Side-chain swaps in a nanobody against a tetratricopeptide repeat protein

The target is a tetratricopeptide repeat protein from Oscillatoriophycideae.

Target sequence: MAACNNAETLAPNDLNIKDSRGLVRALTGDNKGAIEDFQAFIQGTNNREAEERRQSWINDLENNQNPFTSEELDKLKKESESN

Starting nanobody, numbered sequentially along the chain: QVKLEESGGGLVQAGGSLRLSCAASGRTSSIDTMGWFRQTPGKERELVAAIELSDGETHYADSVKGRFTISRDNAKSTVYLQMNSLKPEDTAVYYCAALLRGQLPFYWGPGTQVTVSS

The two are predicted to dock like this:
């Protein structure tokens, strides 16, 4: 029961912290830690689009690819501006 | 809005030290993480250090581990980068950066020049 249920105990604000730490870990070369943080985000969210996006980032990191290119960061910025 | 202002840059001899400061103002309660990027002419921007404001966890690029230390003063909404054992290759513009809760792209300060002469 231990590791599988951590997502159910995360507060909503903890999910945003997992995203932020995941990004920082990826940018400083800790791919395993980044994957763990994005997986925790996925377990705590009901948003399918957010889940799929983090899964895509995880897939890149598992293949030693950096998902946080300038293009991806620009895309994230444009999306945060809301339509 | 959040405004970031760097200070502490300058010219220093190799082997020396500098301490950079970044003061955050505005709606600082939504800042989740603060850190420092640097960019040298002709190279990509590099995240050198970051600190999580909730628990104080720190992260460092391999190129600066053991030489640079990031810290935070909660009372002043300020983060510091202590840079020791500086090398000419550390010469760069250093940008303070902040991640706001729920936003992934970093907010940037205007940058401060650090020049390390041999």
């Amino acid at each position: 029961m231990a590791a599988c249920n951590n997502a159910e105990t995360l507060a909503p604000n903890d999910l945003n912290i997992k995203d932020s730490r995941g990004l920082v870990r990826a940018l400083t070369g800790d791919n395993k830690g980044a994957i763990e943080d994005f997986q925790a985000f996925i377990q705590g969210t009901n948003n399918r689009e957010a889940e799929e996006r983090r899964q895509s980032w995880i897939n890149d990191l598992e293949n030693n690819q950096n998902p946080f290119t300038s293009e991806e960061l620009d895309k994230l910025k444009k999306e945060s501006e809301s339509n | 809005q959040v405004k970031l202002e760097e200070s502490g840059g300058g010219l220093v001899q190799a082997g020396g030290s500098l301490r950079l400061s970044c003061a955050a103002s505005g709606r600082t309660s939504s800042i989740d993480t603060m850190g420092w990027f640097r960019q040298t002419p002709g190279k990509e921007r590099e995240l050198v250090a970051a600190i999580e404001l909730s628990d104080g966890e720190t992260h460092y690029a391999d190129s600066v581990k053991g030489r640079f230390t990031i810290s935070r003063d909660n009372a002043k909404s300020t983060v510091y980068l202590q840079m020791n054992s500086l090398k000419p290759e550390d010469t760069a513009v250093y940008y303070c950066a902040a991640l706001l809760r729920g936003q992934l792209p970093f907010y940037w300060g205007p940058g401060t020049q650090v020049t390390v002469s041999s």

All structures and effects on binding described here come from calculation, not from experiment.

1. The first candidate makes three swaps in the nanobody: T33->E, E57->M and L104->F. Predicted affinity decreases. In the starting design, T33 grazes target S20 and V24, E57 forms salt bridges with target R21 and R25, and L104 rests against target D19, W57 and L76. Methionine cannot replace those charge pairs, which is a plausible cost, but the new complex is modelled too uncertainly to show its contacts. The starting nanobody remains the working design.

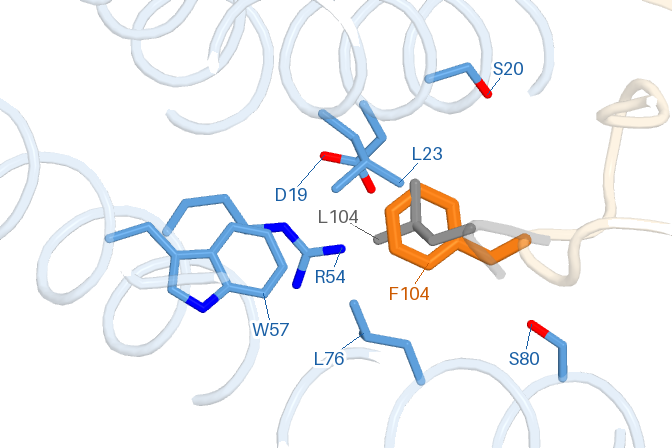
L104->F near target D19, L23, W57 and L76, with the old side chain in gray, the new one in orange and target residues in blue. The close-ups each come from a single predicted structure, whose polar contacts are dashed; the description keeps to bonds found in a majority of the models.

2. The combination of A50->V, L99->F and L104->G is disfavored by the calculation. A50 in CDR2 normally sits against target V24, and L99 in CDR3 against target S20 and L23. The swaps enlarge both while removing the leucine that reaches target W57. Crowding or lost hydrophobic contact could be responsible, though no reliable binding geometry emerges to distinguish them.

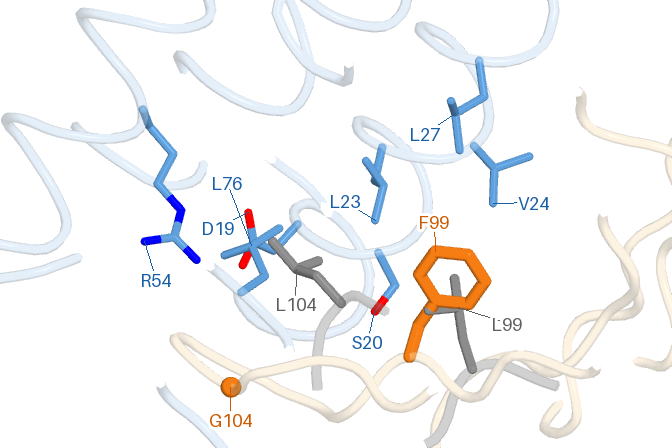
L99->F and L104->G among target D19, S20, L23, V24 and L76.

3. With D32->Y and L104->F, predicted affinity is about the same. In CDR1, D32 gives up its hydrogen bond to target S20, while the longer tyrosine hydrogen-bonds to target N13 and N16 and leans on I17. F104 keeps target W57 and L76 and exchanges D19 for L23. Gains and losses appear to balance, and neither swap is carried forward.

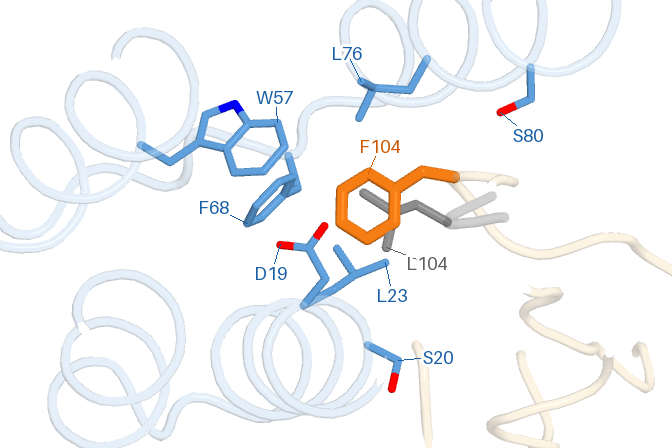
L104->F beside target D19, L23, W57 and L76.

4. Next come L99->W and F106->W, both in CDR3, and the calculation shows no real preference. W99 meets target S20 and L23 just as the leucine does, and W106 takes over the phenylalanine's contact with target L23. This patch seems to accept larger hydrophobic side chains, but they find no new partners, and the working design stands.

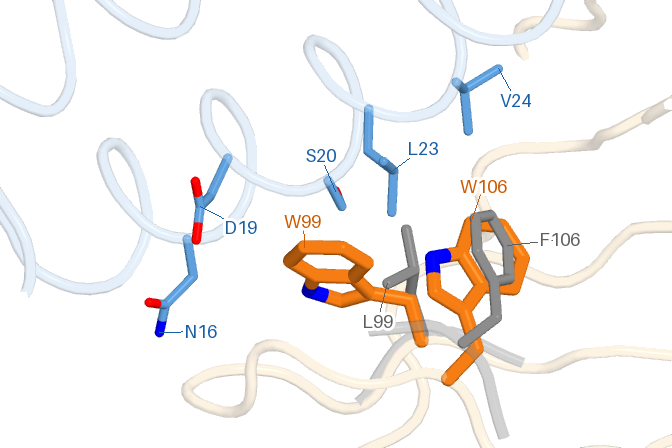
F106->W and L99->W near target S20, L23 and V24, with the old binder overlaid on the new pose.

5. Combining D32->Y, R101->K and L104->V leaves predicted affinity essentially level. Y32 and the binder's G102 backbone hydrogen-bond to target N16, and position 101 shifts from target I17 to N16. The shorter V104 touches target D19 and L23 but no longer reaches W57 or L76. The new polar contacts may offset the lost packing. These swaps are not kept.

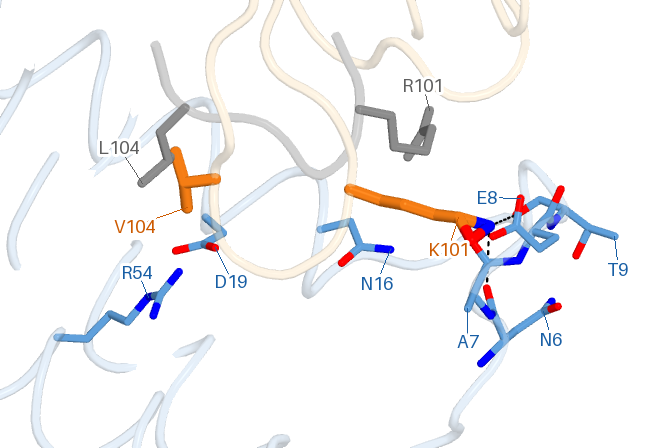
L104->V and R101->K with target N16, D19 and R54.

6. Pairing D32->Y with E52->D decreases predicted affinity. Here Y32 lies against target I17 and S20 without a hydrogen bond. D52, one methylene shorter than glutamate, loses contact with target R21, although binder H59 picks up target T28. Since Y32 also appears in two neutral candidates, the shortening at 52 is the likelier cause, but the tyrosine's different placement could contribute.

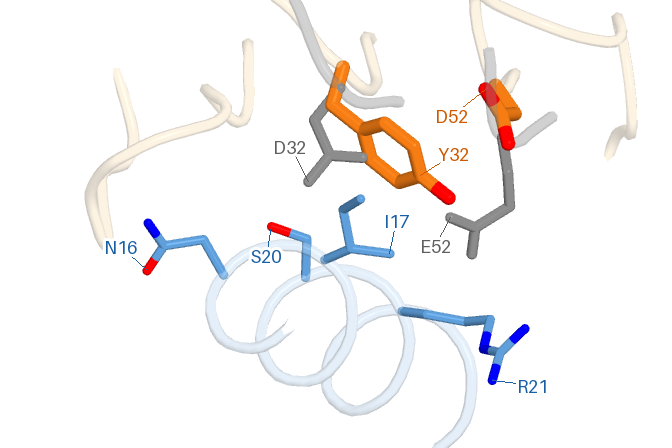
D32->Y and E52->D alongside target N16, I17, S20 and R21.

7. This candidate carries A50->L, L104->Y and F106->Y, and the calculation disfavors it. The original residues cover a largely nonpolar surface that includes target V24, W57, L76 and L23. Leucine may be too large at 50, and tyrosine hydroxyls are costly to bury without partners. Both ideas are conjecture, because the candidate cannot be placed on the target with confidence.

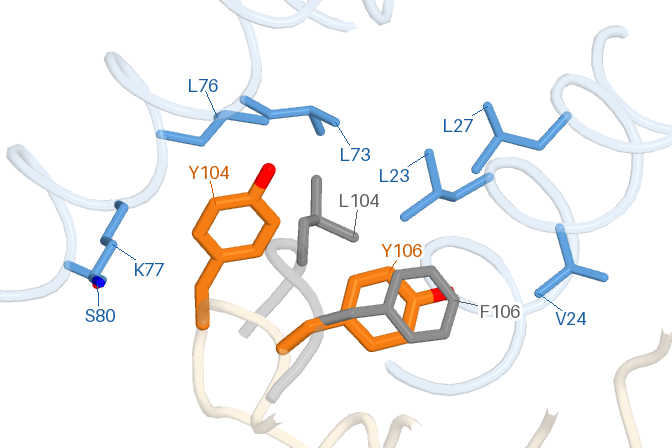
L104->Y and F106->Y overlaid on the working design's pose, near target L23, L27 and L76.

8. Predicted affinity falls with A50->S, R101->M and F106->L. In the working design these positions touch target V24, I17 and L23, respectively. Serine brings a polar group to a hydrophobic contact, and leucine offers less surface than a phenyl ring. Without a dependable model of the new complex, no single swap can be blamed.

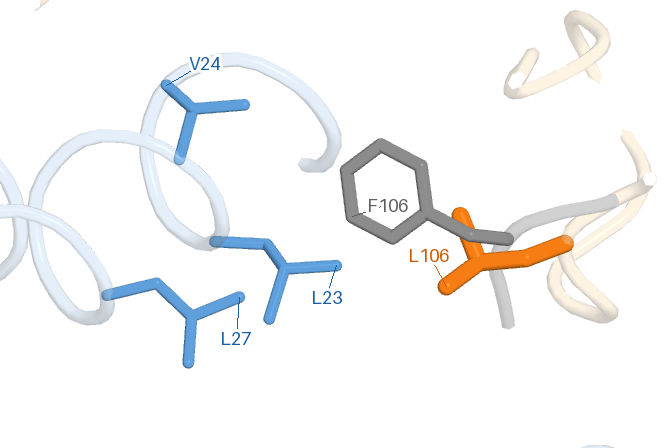
F106->L superimposed on the working design's pose, beside target L23, V24 and L27.

9. With S54->E and R101->I, predicted affinity increases. S54 in CDR2 has no stable partner, and E54 only brushes target I17. Where R101 lies on target I17, I101 settles against N13 and N16, and binder F106 extends its contact to target L27. A compact branched side chain may seat CDR3 better, although the two swaps are not tested separately. This candidate becomes the working design.

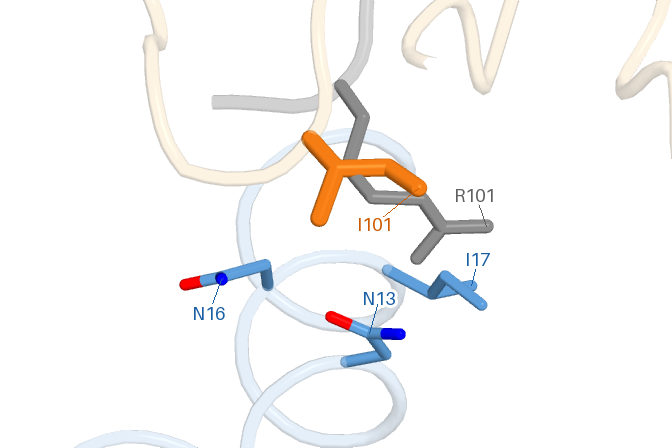
R101->I next to target N13, N16 and I17.

10. The swaps E54->L and L99->S are disfavored by the calculation relative to the new working design. Position 54 stays in marginal contact with target I17. S99 forms a hydrogen bond to target S20 but gives up the leucine's packing against S20 and L23, and binder F106 slips off target L27. A hydrogen bond seems to be poor compensation for hydrophobic coverage here.

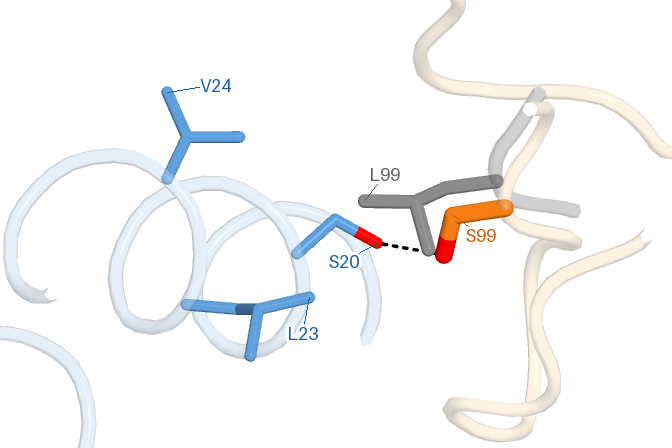
L99->S facing target S20, L23 and V24.

11. Introducing E57->P and Q103->A lowers predicted affinity. The salt bridges from E57 to target R21 and R25 disappear, as does the hydrogen bond from Q103 to target S80, and neither replacement finds a partner. The losses spread: binder H59, L99 and F106 let go of target R21, L23 and L27, respectively. The polar contacts may help hold the hydrophobic ones in register, or proline may distort the backbone.

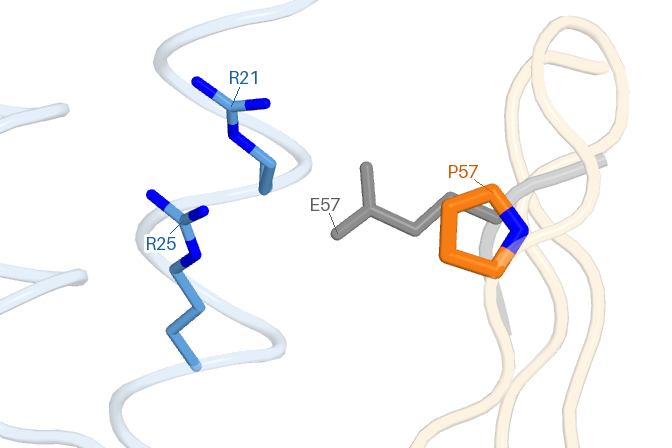
E57->P opposite target R21 and R25.

12. The next candidate has L99->D, F106->Y and Y107->F, and predicted affinity decreases sharply. L99 and F106 normally share target L23, whereas Y107 only skims target S80. The calculation yields no trustworthy arrangement of the complex. A reasonable suspect is D99, since a carboxylate pays heavily for shedding water next to a nonpolar side chain.

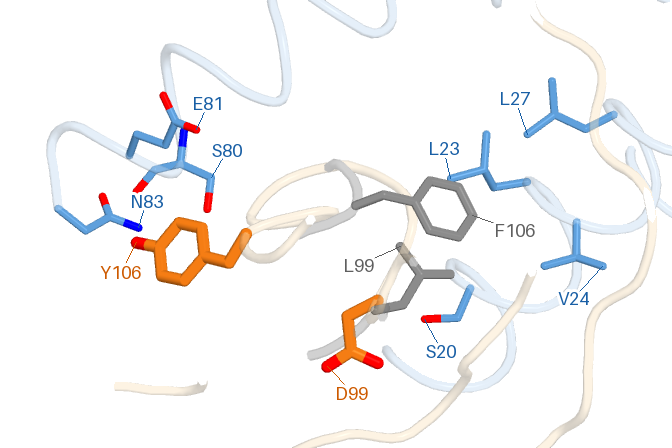
F106->Y and L99->D laid over the working design's pose, near target S20, L23 and L27.

13. Together, E57->V and L99->P are disfavored by the calculation. Valine cannot pair with target R21 and R25, and proline retains only a faint touch on target S20, with none on L23. Binder H59 also leaves target R21. A new contact between framework R45 and target S70 apparently does not make up for weakening both the charged and the hydrophobic patch.

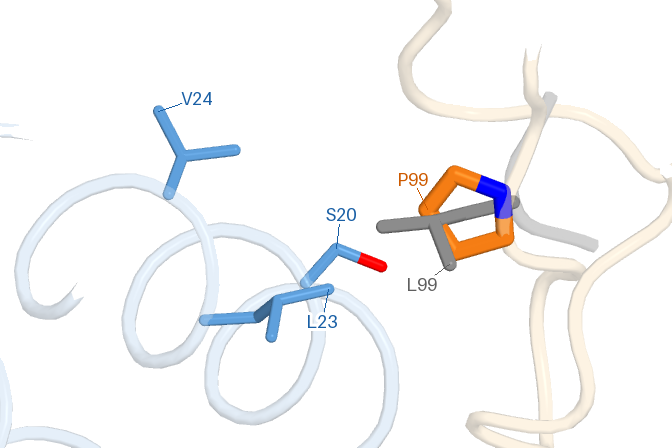
L99->P by target S20, L23 and V24.

14. With G102->Y, L104->G and Y107->V, predicted affinity drops. Y102 adds bulk yet only grazes target N13 and N16, G104 forfeits the leucine's hold on target D19 and W57, and V107 has no lasting contact. Binder R45 and the I101 backbone gain hydrogen bonds to target S70 and N16, respectively, but P105 loses target K77 and F106 loses target L27. Lost packing again seems to outweigh added hydrogen bonds.

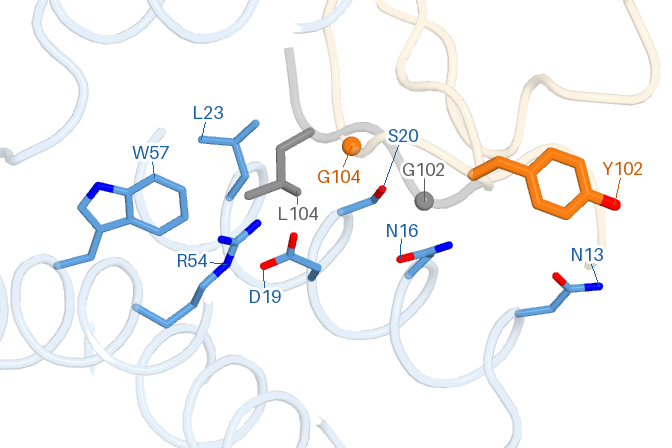
L104->G and G102->Y amid target N13, N16, D19 and W57.

15. A candidate bearing I101->S and L104->K is disfavored by the calculation. S101 keeps target N16 but not N13. K104 abandons target D19 and W57 for a glancing contact with S80, forming no salt bridge to the aspartate despite its charge. Binder P105 and F106 also lose target K77 and L27, respectively, which suggests that a hydrophobic residue at 104 helps anchor the loop.

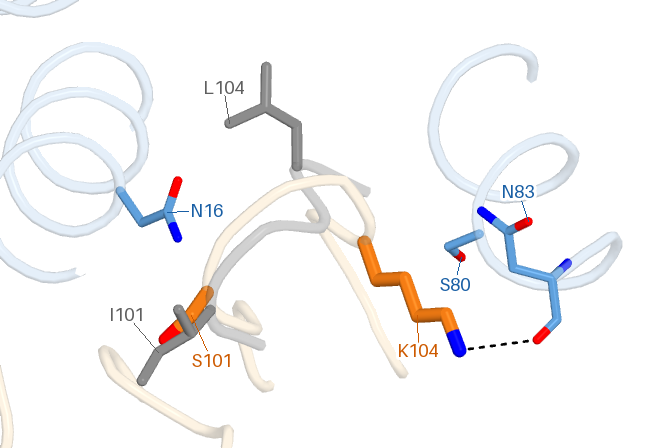
L104->K and I101->S with target N16, S80 and N83, the old binder superimposed on the new pose.

16. The swaps S29->F, E54->R and P105->G increase predicted affinity greatly. Position 29 has no steady contact before or after, while binder R54 now packs against target I17, which the glutamate only brushes. P105 lies on target L76, K77 and S80, whereas G105 makes a backbone hydrogen bond to S80. Nearby, Q103 gains packing on target S80, and L104 on target S20 and L76. Glycine's flexibility may let CDR3 settle closer, though no swap can be credited alone. All three enter the working design.

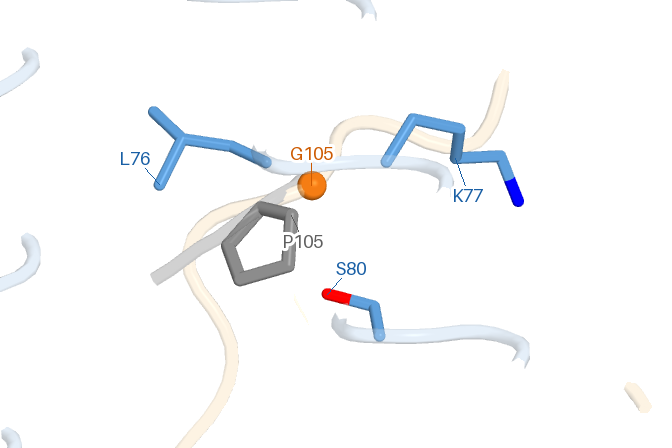
P105->G beside target L76, K77 and S80.

17. Applied to this working design, R54->G and L99->F are strongly disfavored by the calculation. G54 loses target I17, and F99 contacts target L23 and V24 instead of S20 and L23. The G105 hydrogen bond and Q103 packing at target S80 vanish, along with the L104 contact to target S20. Bulk alone is an unlikely explanation, as W99 is tolerated in candidate 4. The missing arginine, a displaced CDR3 or both may be responsible.

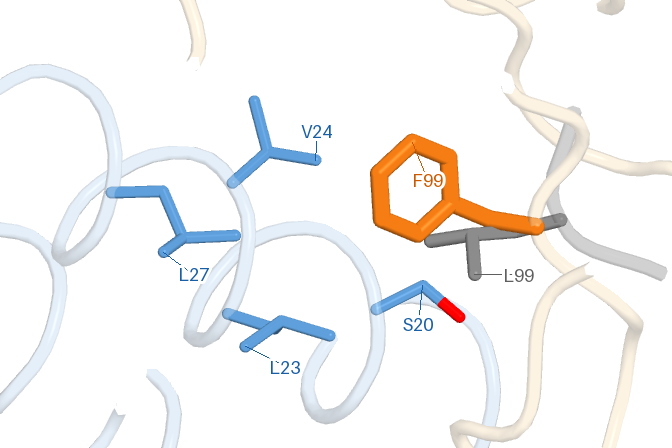
L99->F against target S20, L23, V24 and L27.

18. Predicted affinity falls steeply with D32->R and A50->K. The swaps remove the aspartate that hydrogen-bonds to target S20 and put a long, charged side chain where alanine meets target V24. Both add positive charge near a helix that already carries target R21 and R25. Repulsion and crowding are plausible, but the modelled placement is too uncertain to confirm either.

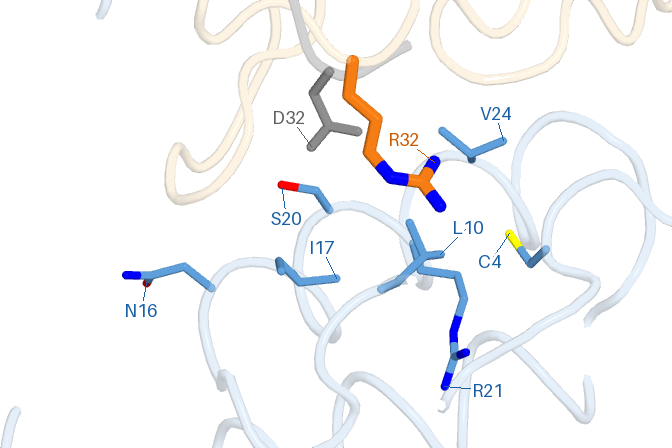
D32->R near target N16, I17, S20 and R21.

19. The combination of E52->Q, I101->Q and F106->R brings a large decrease in predicted affinity. Q52 still touches target R21, and Q101 trades packing on target N16 for a hydrogen bond to N13. R106 leaves target L23 and L27 to bond with the backbone of target S80, while G105 loses its own bond to that residue. Binder R45 gains a salt bridge to target D74 and W108 a contact with target K77, but these probably cannot repay the loss of the phenyl ring from the hydrophobic patch.

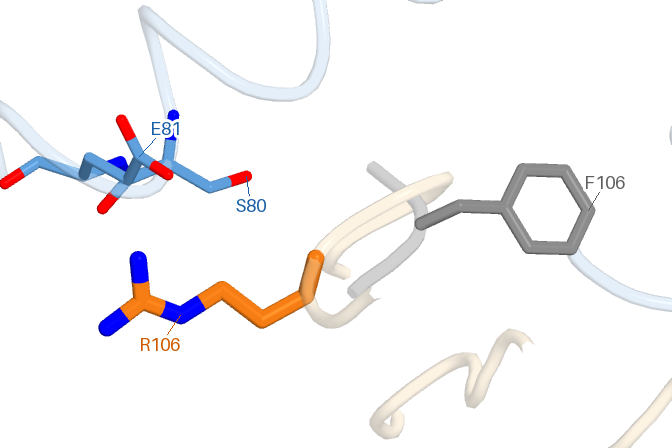
F106->R by target S80 and E81, with the old binder laid over the new pose.

The best design overall is candidate 16, whose predicted affinity is far higher than that of the starting nanobody and whose interface is modelled with confidence. Relative to the start, it carries S29->F, S54->R, R101->I and P105->G.

Final sequence: QVKLEESGGGLVQAGGSLRLSCAASGRTFSIDTMGWFRQTPGKERELVAAIELRDGETHYADSVKGRFTISRDNAKSTVYLQMNSLKPEDTAVYYCAALLIGQLGFYWGPGTQVTVSS

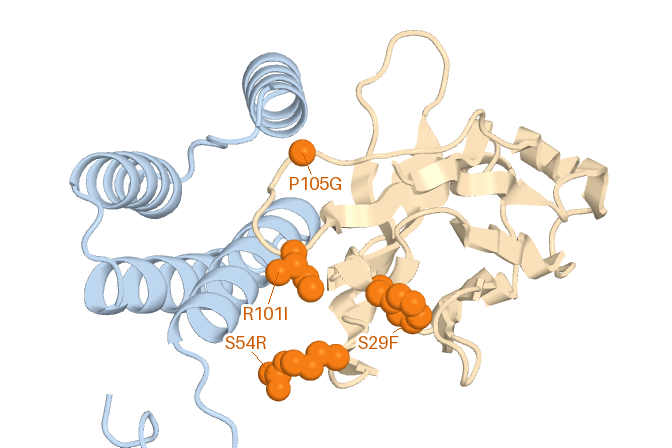
The whole final complex, with the target in pale blue, the binder in pale orange and the side chains that differ from the start as orange spheres.

The predictions favor a binder that covers target L23, V24 and L27 with nonpolar side chains, supplied here by L47, A50, L99 and F106, while L104 reaches across to target W57 and L76. Tryptophan at 99 and 106, and phenylalanine or valine at 104, appear in neutral candidates. Every candidate that replaces A50 is disfavored, though always in company with other swaps.

Around this core, the calculation prefers an acidic E57 for target R21 and R25, with H59 and a side chain of glutamate's length at 52 also meeting target R21, and D32 bonding to target S20. The predicted gains come at the edges, from grouped swaps that place a compact I101 on target N16, a long arginine at 54 on target I17, and a flexible G105 whose backbone bonds to target S80.

The predictions argue against charged, small polar or proline replacements in the hydrophobic core, against glycine at 104, and against removing the E57 salt bridges. New hydrogen bonds or salt bridges elsewhere do not rescue predicted affinity in candidates that give up the central packing.